An aspartate is the only acidic residue in the site we are looking at. It sits on a helix, with polar neighbours on one side and a run of isoleucine and valine on the other, close to a loop of leucine, proline and phenylalanine. The target is a competence protein from Gracilibacillus, or possibly one domain of it.

Here is the target sequence: MYRITKKTLAITPYYDLHFQSKVVETEKEVLSTDAPLQIIQENCLHYGASYEGRKQSVRHHLPFFQKTPIPIHPAHNIYCFPTKSPRSYDCYWLFYAHIYKINAGDYDSSVIHFTNGLQLILAESFHSLQNQYDRTSICKVVFQSLE

And here is the starting design, a 73-residue minibinder: MTELEVAEKFIRILRILGDEPELVDPDKTDYSEVTTKEGAKEFVKENLEKHKVSNKKFRNFLLKHFMEEIDEL

Predicted structure:
Amino acid sequence: MYRITKKTLAITPYYDLHFQSKVVETEKEVLSTDAPLQIIQENCLHYGASYEGRKQSVRHHLPFFQKTPIPIHPAHNIYCFPTKSPRSYDCYWLFYAHIYKINAGDYDSSVIHFTNGLQLILAESFHSLQNQYDRTSICKVVFQSLE
Amino acid sequence: MTELEVAEKFIRILRILGDEPELVDPDKTDYSEVTTKEGAKEFVKENLEKHKVSNKKFRNFLLKHFMEEIDEL
């Protein structure tokens, strides 16, 4: 099971005979036999509360009922958001602290610019991803104020 | 961040938390007064008066958070 840390930038679907996820870190990539949502769920439990409990906590404070951003480890500034429905086979999970900016790409795509200079191109609209990024920024501010 | 960048972020978050997102368009908003901290603060107040945010917790969050963010520029 992959352990989400401060070095985690993205968890991406990666389907082959042995693997289900590719995790992008600041210095390397890690292949995992677990699906992206399984990685999120196990790491939520590891850091002290279930994925479902964290979703309900966000929804208690904010009207984010679809594609809910997840505070994985607020004390270490680890917040993430899904790029689409978490049940979708092509859902990416992006880590807020590492995103420098989002730009529109070609044909309703987006380019995610990470603070370490890496880029990720997604088949999701700029509006959709900017919205998820902004929602996660609000989530971070709210959860920091509860500490 | 600059005053302009804070004001643009404020408009995007106002759209997310407000009641009438169709009336808040970041691309059609006039940012010309946002050249100083004082201008940015007035911009925040004016837009919270102009646009409906019926949830008082969200309205208070928008005001308090963005006033603090401007103060730290």

Every structure and outcome I describe is a computational prediction, and none has been measured.

At the start, the binder's first helix offers Arg12, which forms a salt bridge with the target's Asp134, along with Ile13, Ile16 and Leu17, which gather around the target's Ile138. From its third helix, Lys57 and Phe58 reach the target's His61, Leu62 and Pro63, while Phe61 and His65 meet the target's Val141. Substitutions are always in the binder, and each step is compared with the parent sequence, the best design so far.

We begin with Phe58 to Tyr and Phe61 to Leu, and the pair is far superior by the score. Tyr58 keeps the ring against the target's Leu62 and Pro63 and adds a hydroxyl capable of hydrogen bonding. The smaller Leu61 still meets the target's Ile138 but trades Val141 for Val142. We cannot divide the credit, and both substitutions enter the parent sequence.

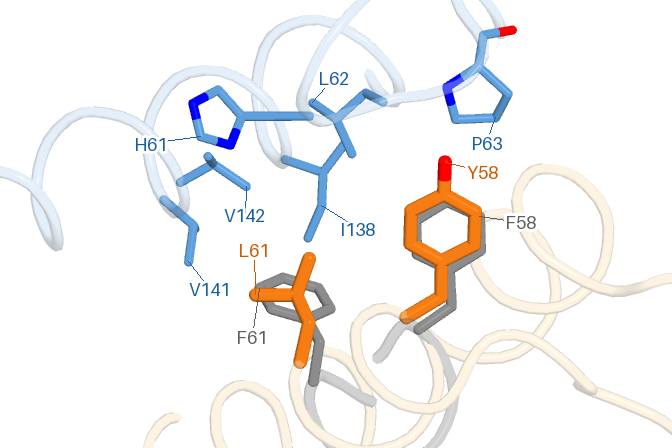
Phe58 to Tyr and Phe61 to Leu, with old side chains in gray, new ones in orange and target residues, including Leu62, Pro63, Ile138 and Val142, in blue. In every panel, a dashed line is a polar contact in that particular model; a bond that most other predictions lack is treated as absent in the text.

Next come Ile13 to His and Ile16 to His, a far inferior combination. The isoleucines lay against the target's Ile138, Phe64 and Arg135, whereas the new design cannot be placed on the target with confidence. Polar rings plausibly suit this greasy patch poorly, but we have no reliable contacts to check.

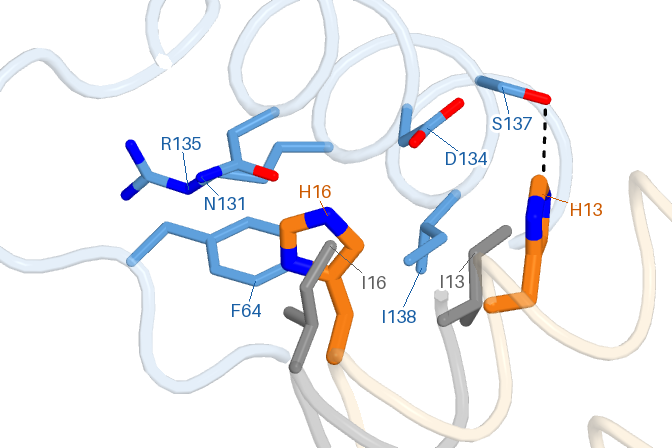
Ile13 to His and Ile16 to His, near the target's Phe64, Arg135 and Ile138.

Ile13 to Trp, on its own, is superior by the score. Isoleucine reached only the target's Ile138, while the broad indole spans Asp134, Ser137, Ile138 and Val141. Its neighbours adjust, with the binder's Ile16 and Leu17 settling onto Ile138 and Leu61 leaving it. The likely benefit is fuller coverage of the target helix, and Trp13 joins the parent sequence.

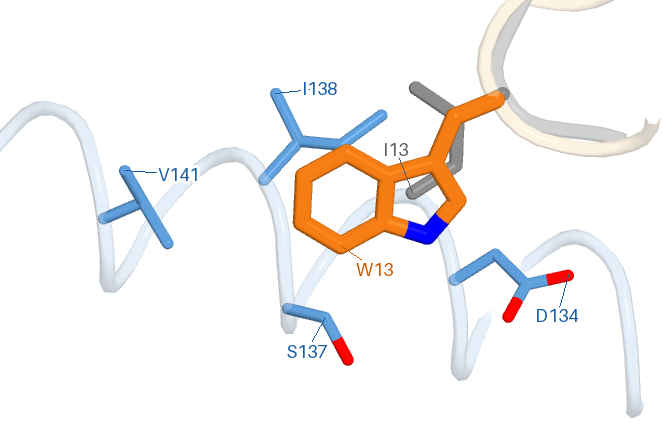
Ile13 to Trp, beside the target's Asp134, Ser137, Ile138 and Val141.

Now take Leu17 to Arg with Tyr58 to Phe, which the score finds far inferior. Arg17 leaves the target's Ile138 for Pro63. In the parent sequence, Tyr58 hydrogen bonds to the backbone of the target's His61; Phe58 loses that bond and moves from the loop to Ile138. Either the new charge or the missing hydroxyl could be responsible.

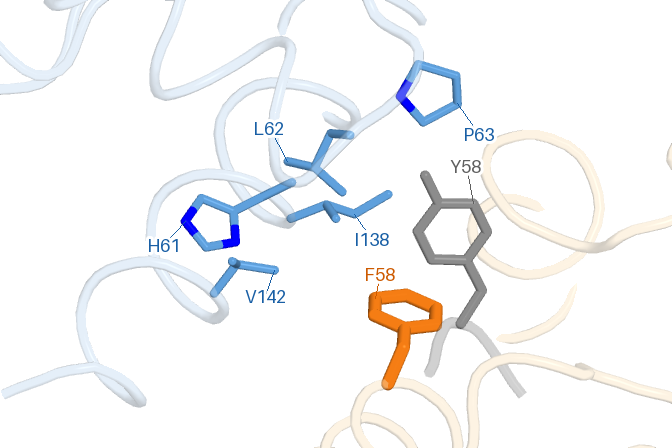
Tyr58 to Phe, with the target's His61, Leu62, Pro63 and Ile138.

With Arg12 to Gln, the design is again far inferior. Arginine lay along the target's Gln130 and paired with Asp134, but the shorter, neutral glutamine only grazes the aspartate. Because this is a single substitution, it suggests that arginine's charge and reach matter here.

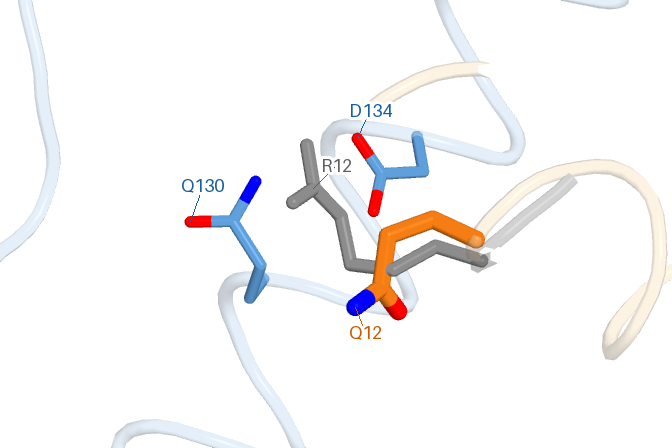
Arg12 to Gln, facing the target's Gln130 and Asp134.

The following step, Tyr58 to Arg plus His65 to Ala, is inferior by a wide margin. Arg58 keeps the target's Pro63 but loses Leu62 and the backbone bond to His61. Ala65 gives up only a faint touch on Val141, so I suspect the lost ring more, though the two effects are not separated.

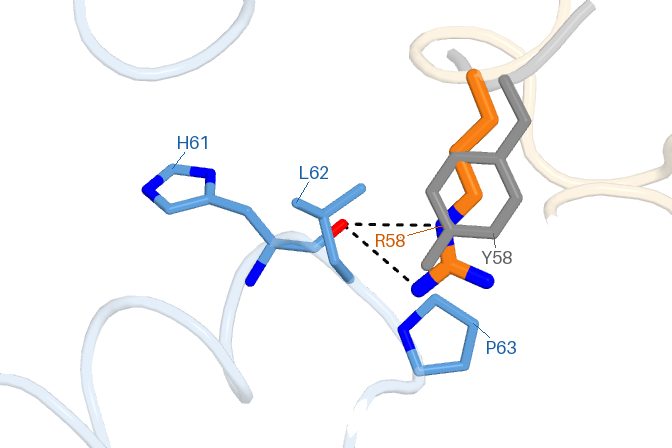
Tyr58 to Arg, alongside the target's His61, Leu62 and Pro63.

Arg12 to Tyr also comes out far inferior by the score. The ring rests against the target's Asp134, but the salt bridge and the Gln130 contact are gone. Bulk apparently cannot stand in for a positive charge.

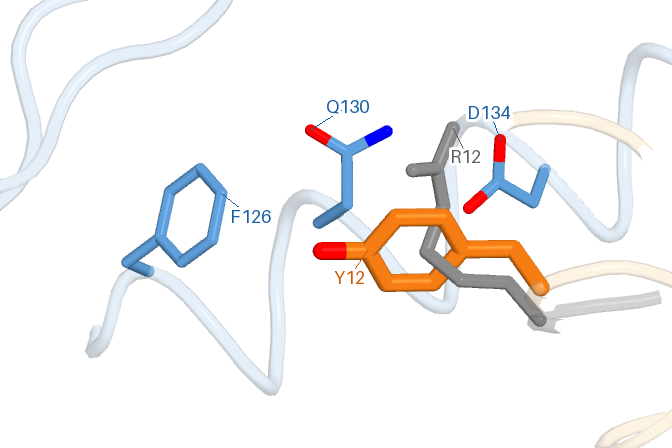
Arg12 to Tyr, near the target's Phe126, Gln130 and Asp134.

Then we have Arg12 to Pro and Ile16 to Pro, which prove far inferior. Pro12 hardly reaches the target's Asp134, although Pro16 still meets Phe64, Arg135 and Ile138. Besides removing the salt bridge, this puts two residues with no backbone amide hydrogen into the binder's first helix, probably straining it.

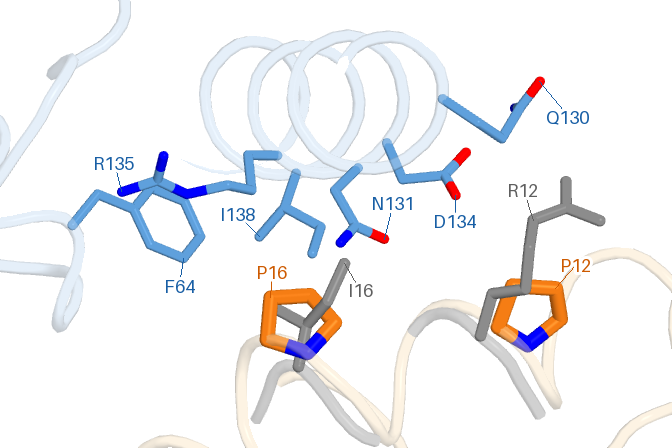
Arg12 to Pro and Ile16 to Pro, with the target's Phe64, Asp134, Arg135 and Ile138.

Lys57 to Glu leaves the design about level by the score. Lysine hydrogen bonded to the target's His61, and glutamate makes no lasting contact. Since even a charge reversal is tolerated, that bond seems to contribute little. The parent sequence keeps its lysine.

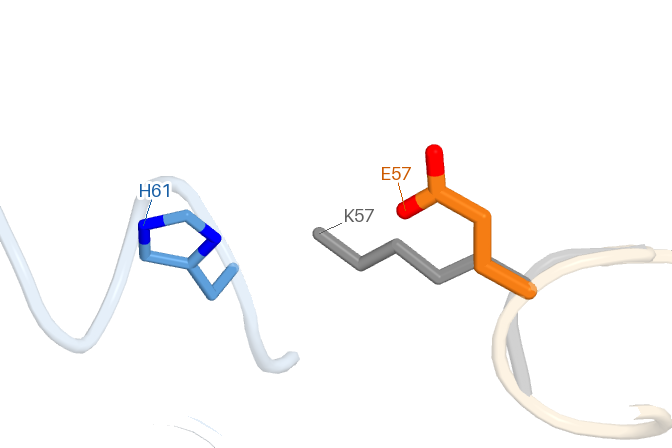
Lys57 to Glu, next to the target's His61.

Trp13 to Phe, together with Tyr58 to Ala, gives a far inferior design. Phe13 retains the target's Ser137, Ile138 and Val141 but lets go of Asp134, while Ala58 loses hold of the loop entirely. With both sides of the interface trimmed, we cannot tell whether phenylalanine alone would serve.

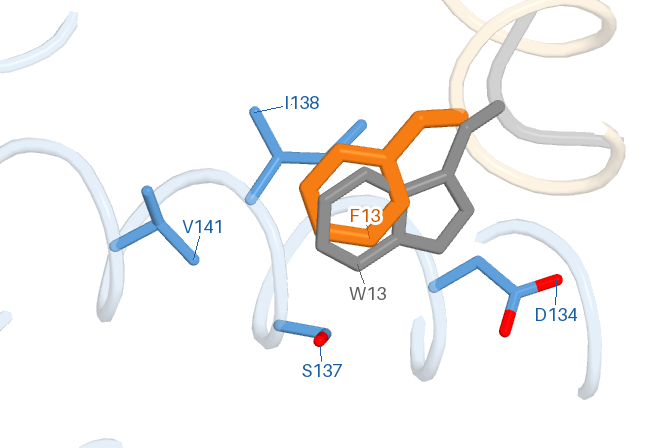
Trp13 to Phe, against the target's Asp134, Ser137, Ile138 and Val141.

For Trp13 to Ala, the verdict is far inferior by the score. Where the indole covered a stretch of target helix, a methyl group just brushes Ile138, and the binder's Tyr58 loses its backbone bond too. This supports a need for a large side chain at position 13.

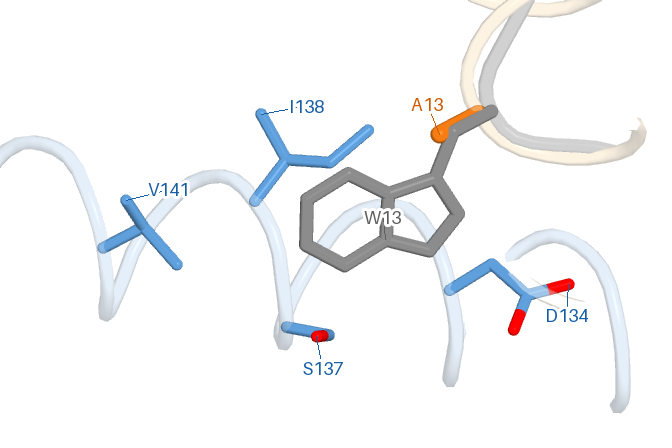
Trp13 to Ala, opposite the target's Asp134, Ser137, Ile138 and Val141.

Combining Arg12 to Asn with Trp13 to Ile is likewise far inferior. Asn12 does hydrogen bond to the target's Asp134, but without a charge to pair with it. Ile13 retreats to Ile138 alone, and the binder's Ile16 and Leu17 slip off that residue. Both substitutions probably cost something.

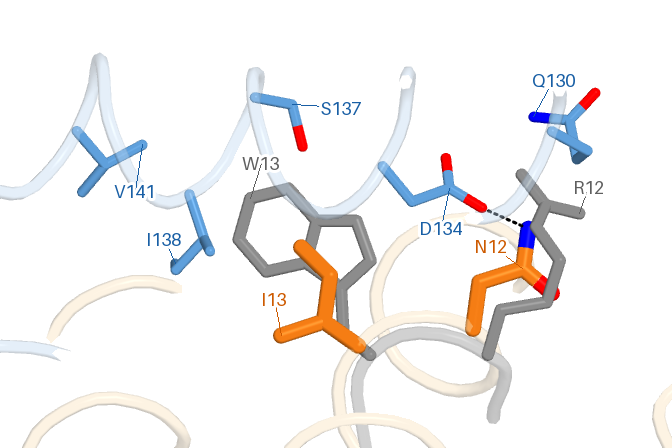
Arg12 to Asn and Trp13 to Ile, with the target's Gln130, Asp134 and Ile138.

We turn to Leu61 to Trp, which is far inferior to the parent sequence. Leucine only skims the target's Val142, whereas tryptophan meets Ile138, Val141 and Val142. The added contacts do not explain the result, although the binder's Arg12 does lose Gln130, so the bulk may disturb the overall fit.

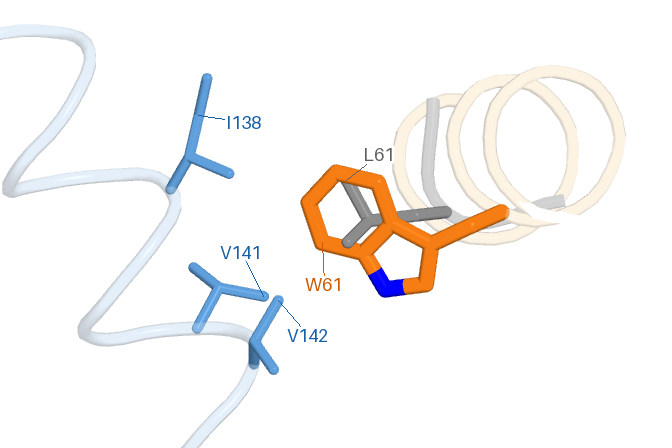
Leu61 to Trp, by the target's Ile138, Val141 and Val142.

Arg15 to Lys with Leu17 to Arg is far inferior by the score, and the complex has no reliable predicted arrangement. Arg15 had no stable target contact, while Leu17 lay on the target's Ile138. Suspicion falls on placing a charge at position 17, as in the earlier step, but that substitution is not isolated in either.

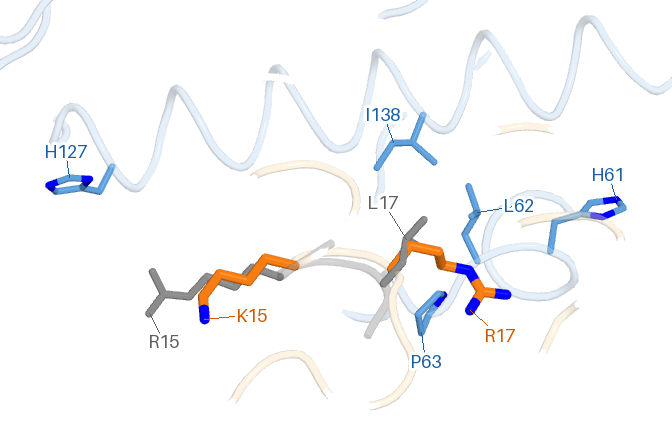
Arg15 to Lys and Leu17 to Arg, with the target's Leu62, Pro63 and Ile138.

Another step pairs Arg15 to Leu with Leu61 to Tyr and turns out far inferior. Position 15 stays clear of the target. Tyr61 meets the target's Leu62 and Val142, but the binder's Lys57 and Tyr58 both lose their hydrogen bonds to His61. The ring may crowd the loop, though Leu15 could also play a part.

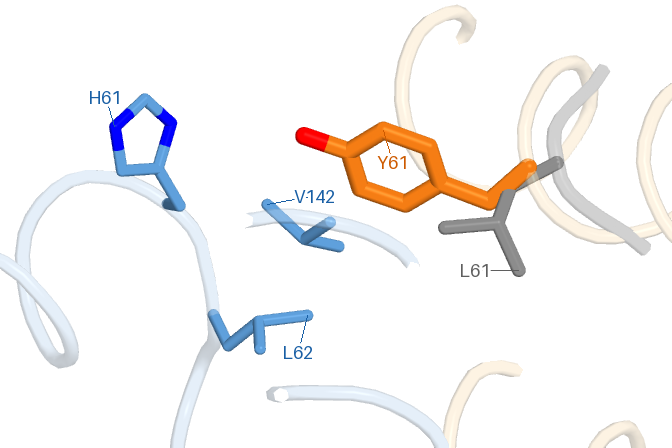
Leu61 to Tyr, among the target's His61, Leu62 and Val142.

Leu61 to Glu is far inferior by the score as well. Glutamate lies against the target's Val141 instead of Val142, and the binder's Trp13 loses Asp134 while gaining a hydrogen bond to Ser137. A carboxylate beside valines is presumably costly. Taken with the aromatic variants, this suggests that position 61 suits a modest, nonpolar side chain.

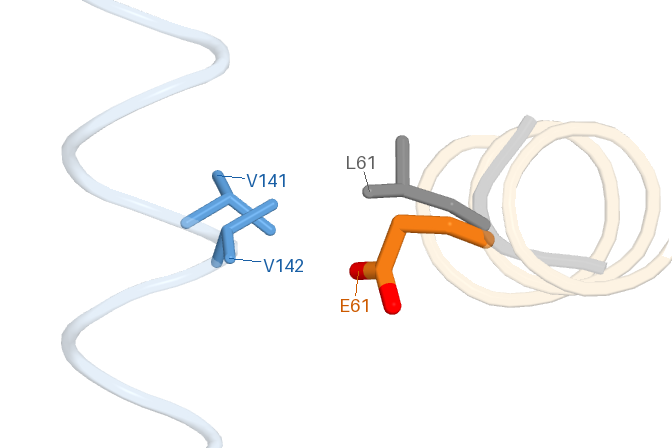
Leu61 to Glu, close to the target's Val141 and Val142.

The best design overall therefore carries Ile13 to Trp, Phe58 to Tyr and Phe61 to Leu. It is far superior to the start by the score, and its interface is predicted with confidence.

Here is its sequence: MTELEVAEKFIRWLRILGDEPELVDPDKTDYSEVTTKEGAKEFVKENLEKHKVSNKKYRNLLLKHFMEEIDEL

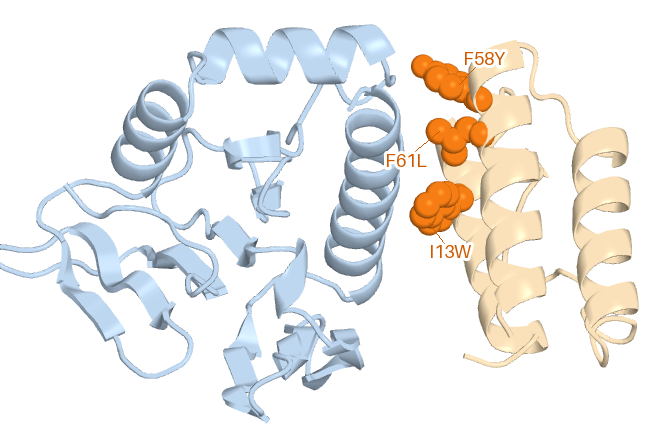
The whole final complex, with the target in pale blue, the binder in pale orange and the side chains that differ from the start as orange spheres.

So what does this target want from a binder? The predictions favor arginine at position 12 to pair with the target's Asp134, and tryptophan at 13 to cover the helix from Asp134 to Val141. They also favor aliphatic residues at 16 and 17 around Ile138, and tyrosine at 58 against Leu62, Pro63 and the His61 backbone, although that evidence comes from paired substitutions. Leucine is preferred at 61 despite its light contact, while 57 appears tolerant. The predictions argue against neutralizing position 12, shrinking 13 or putting a large ring or an acid at 61. Less directly, they argue against prolines in the first helix and polar or charged groups on the nonpolar patch.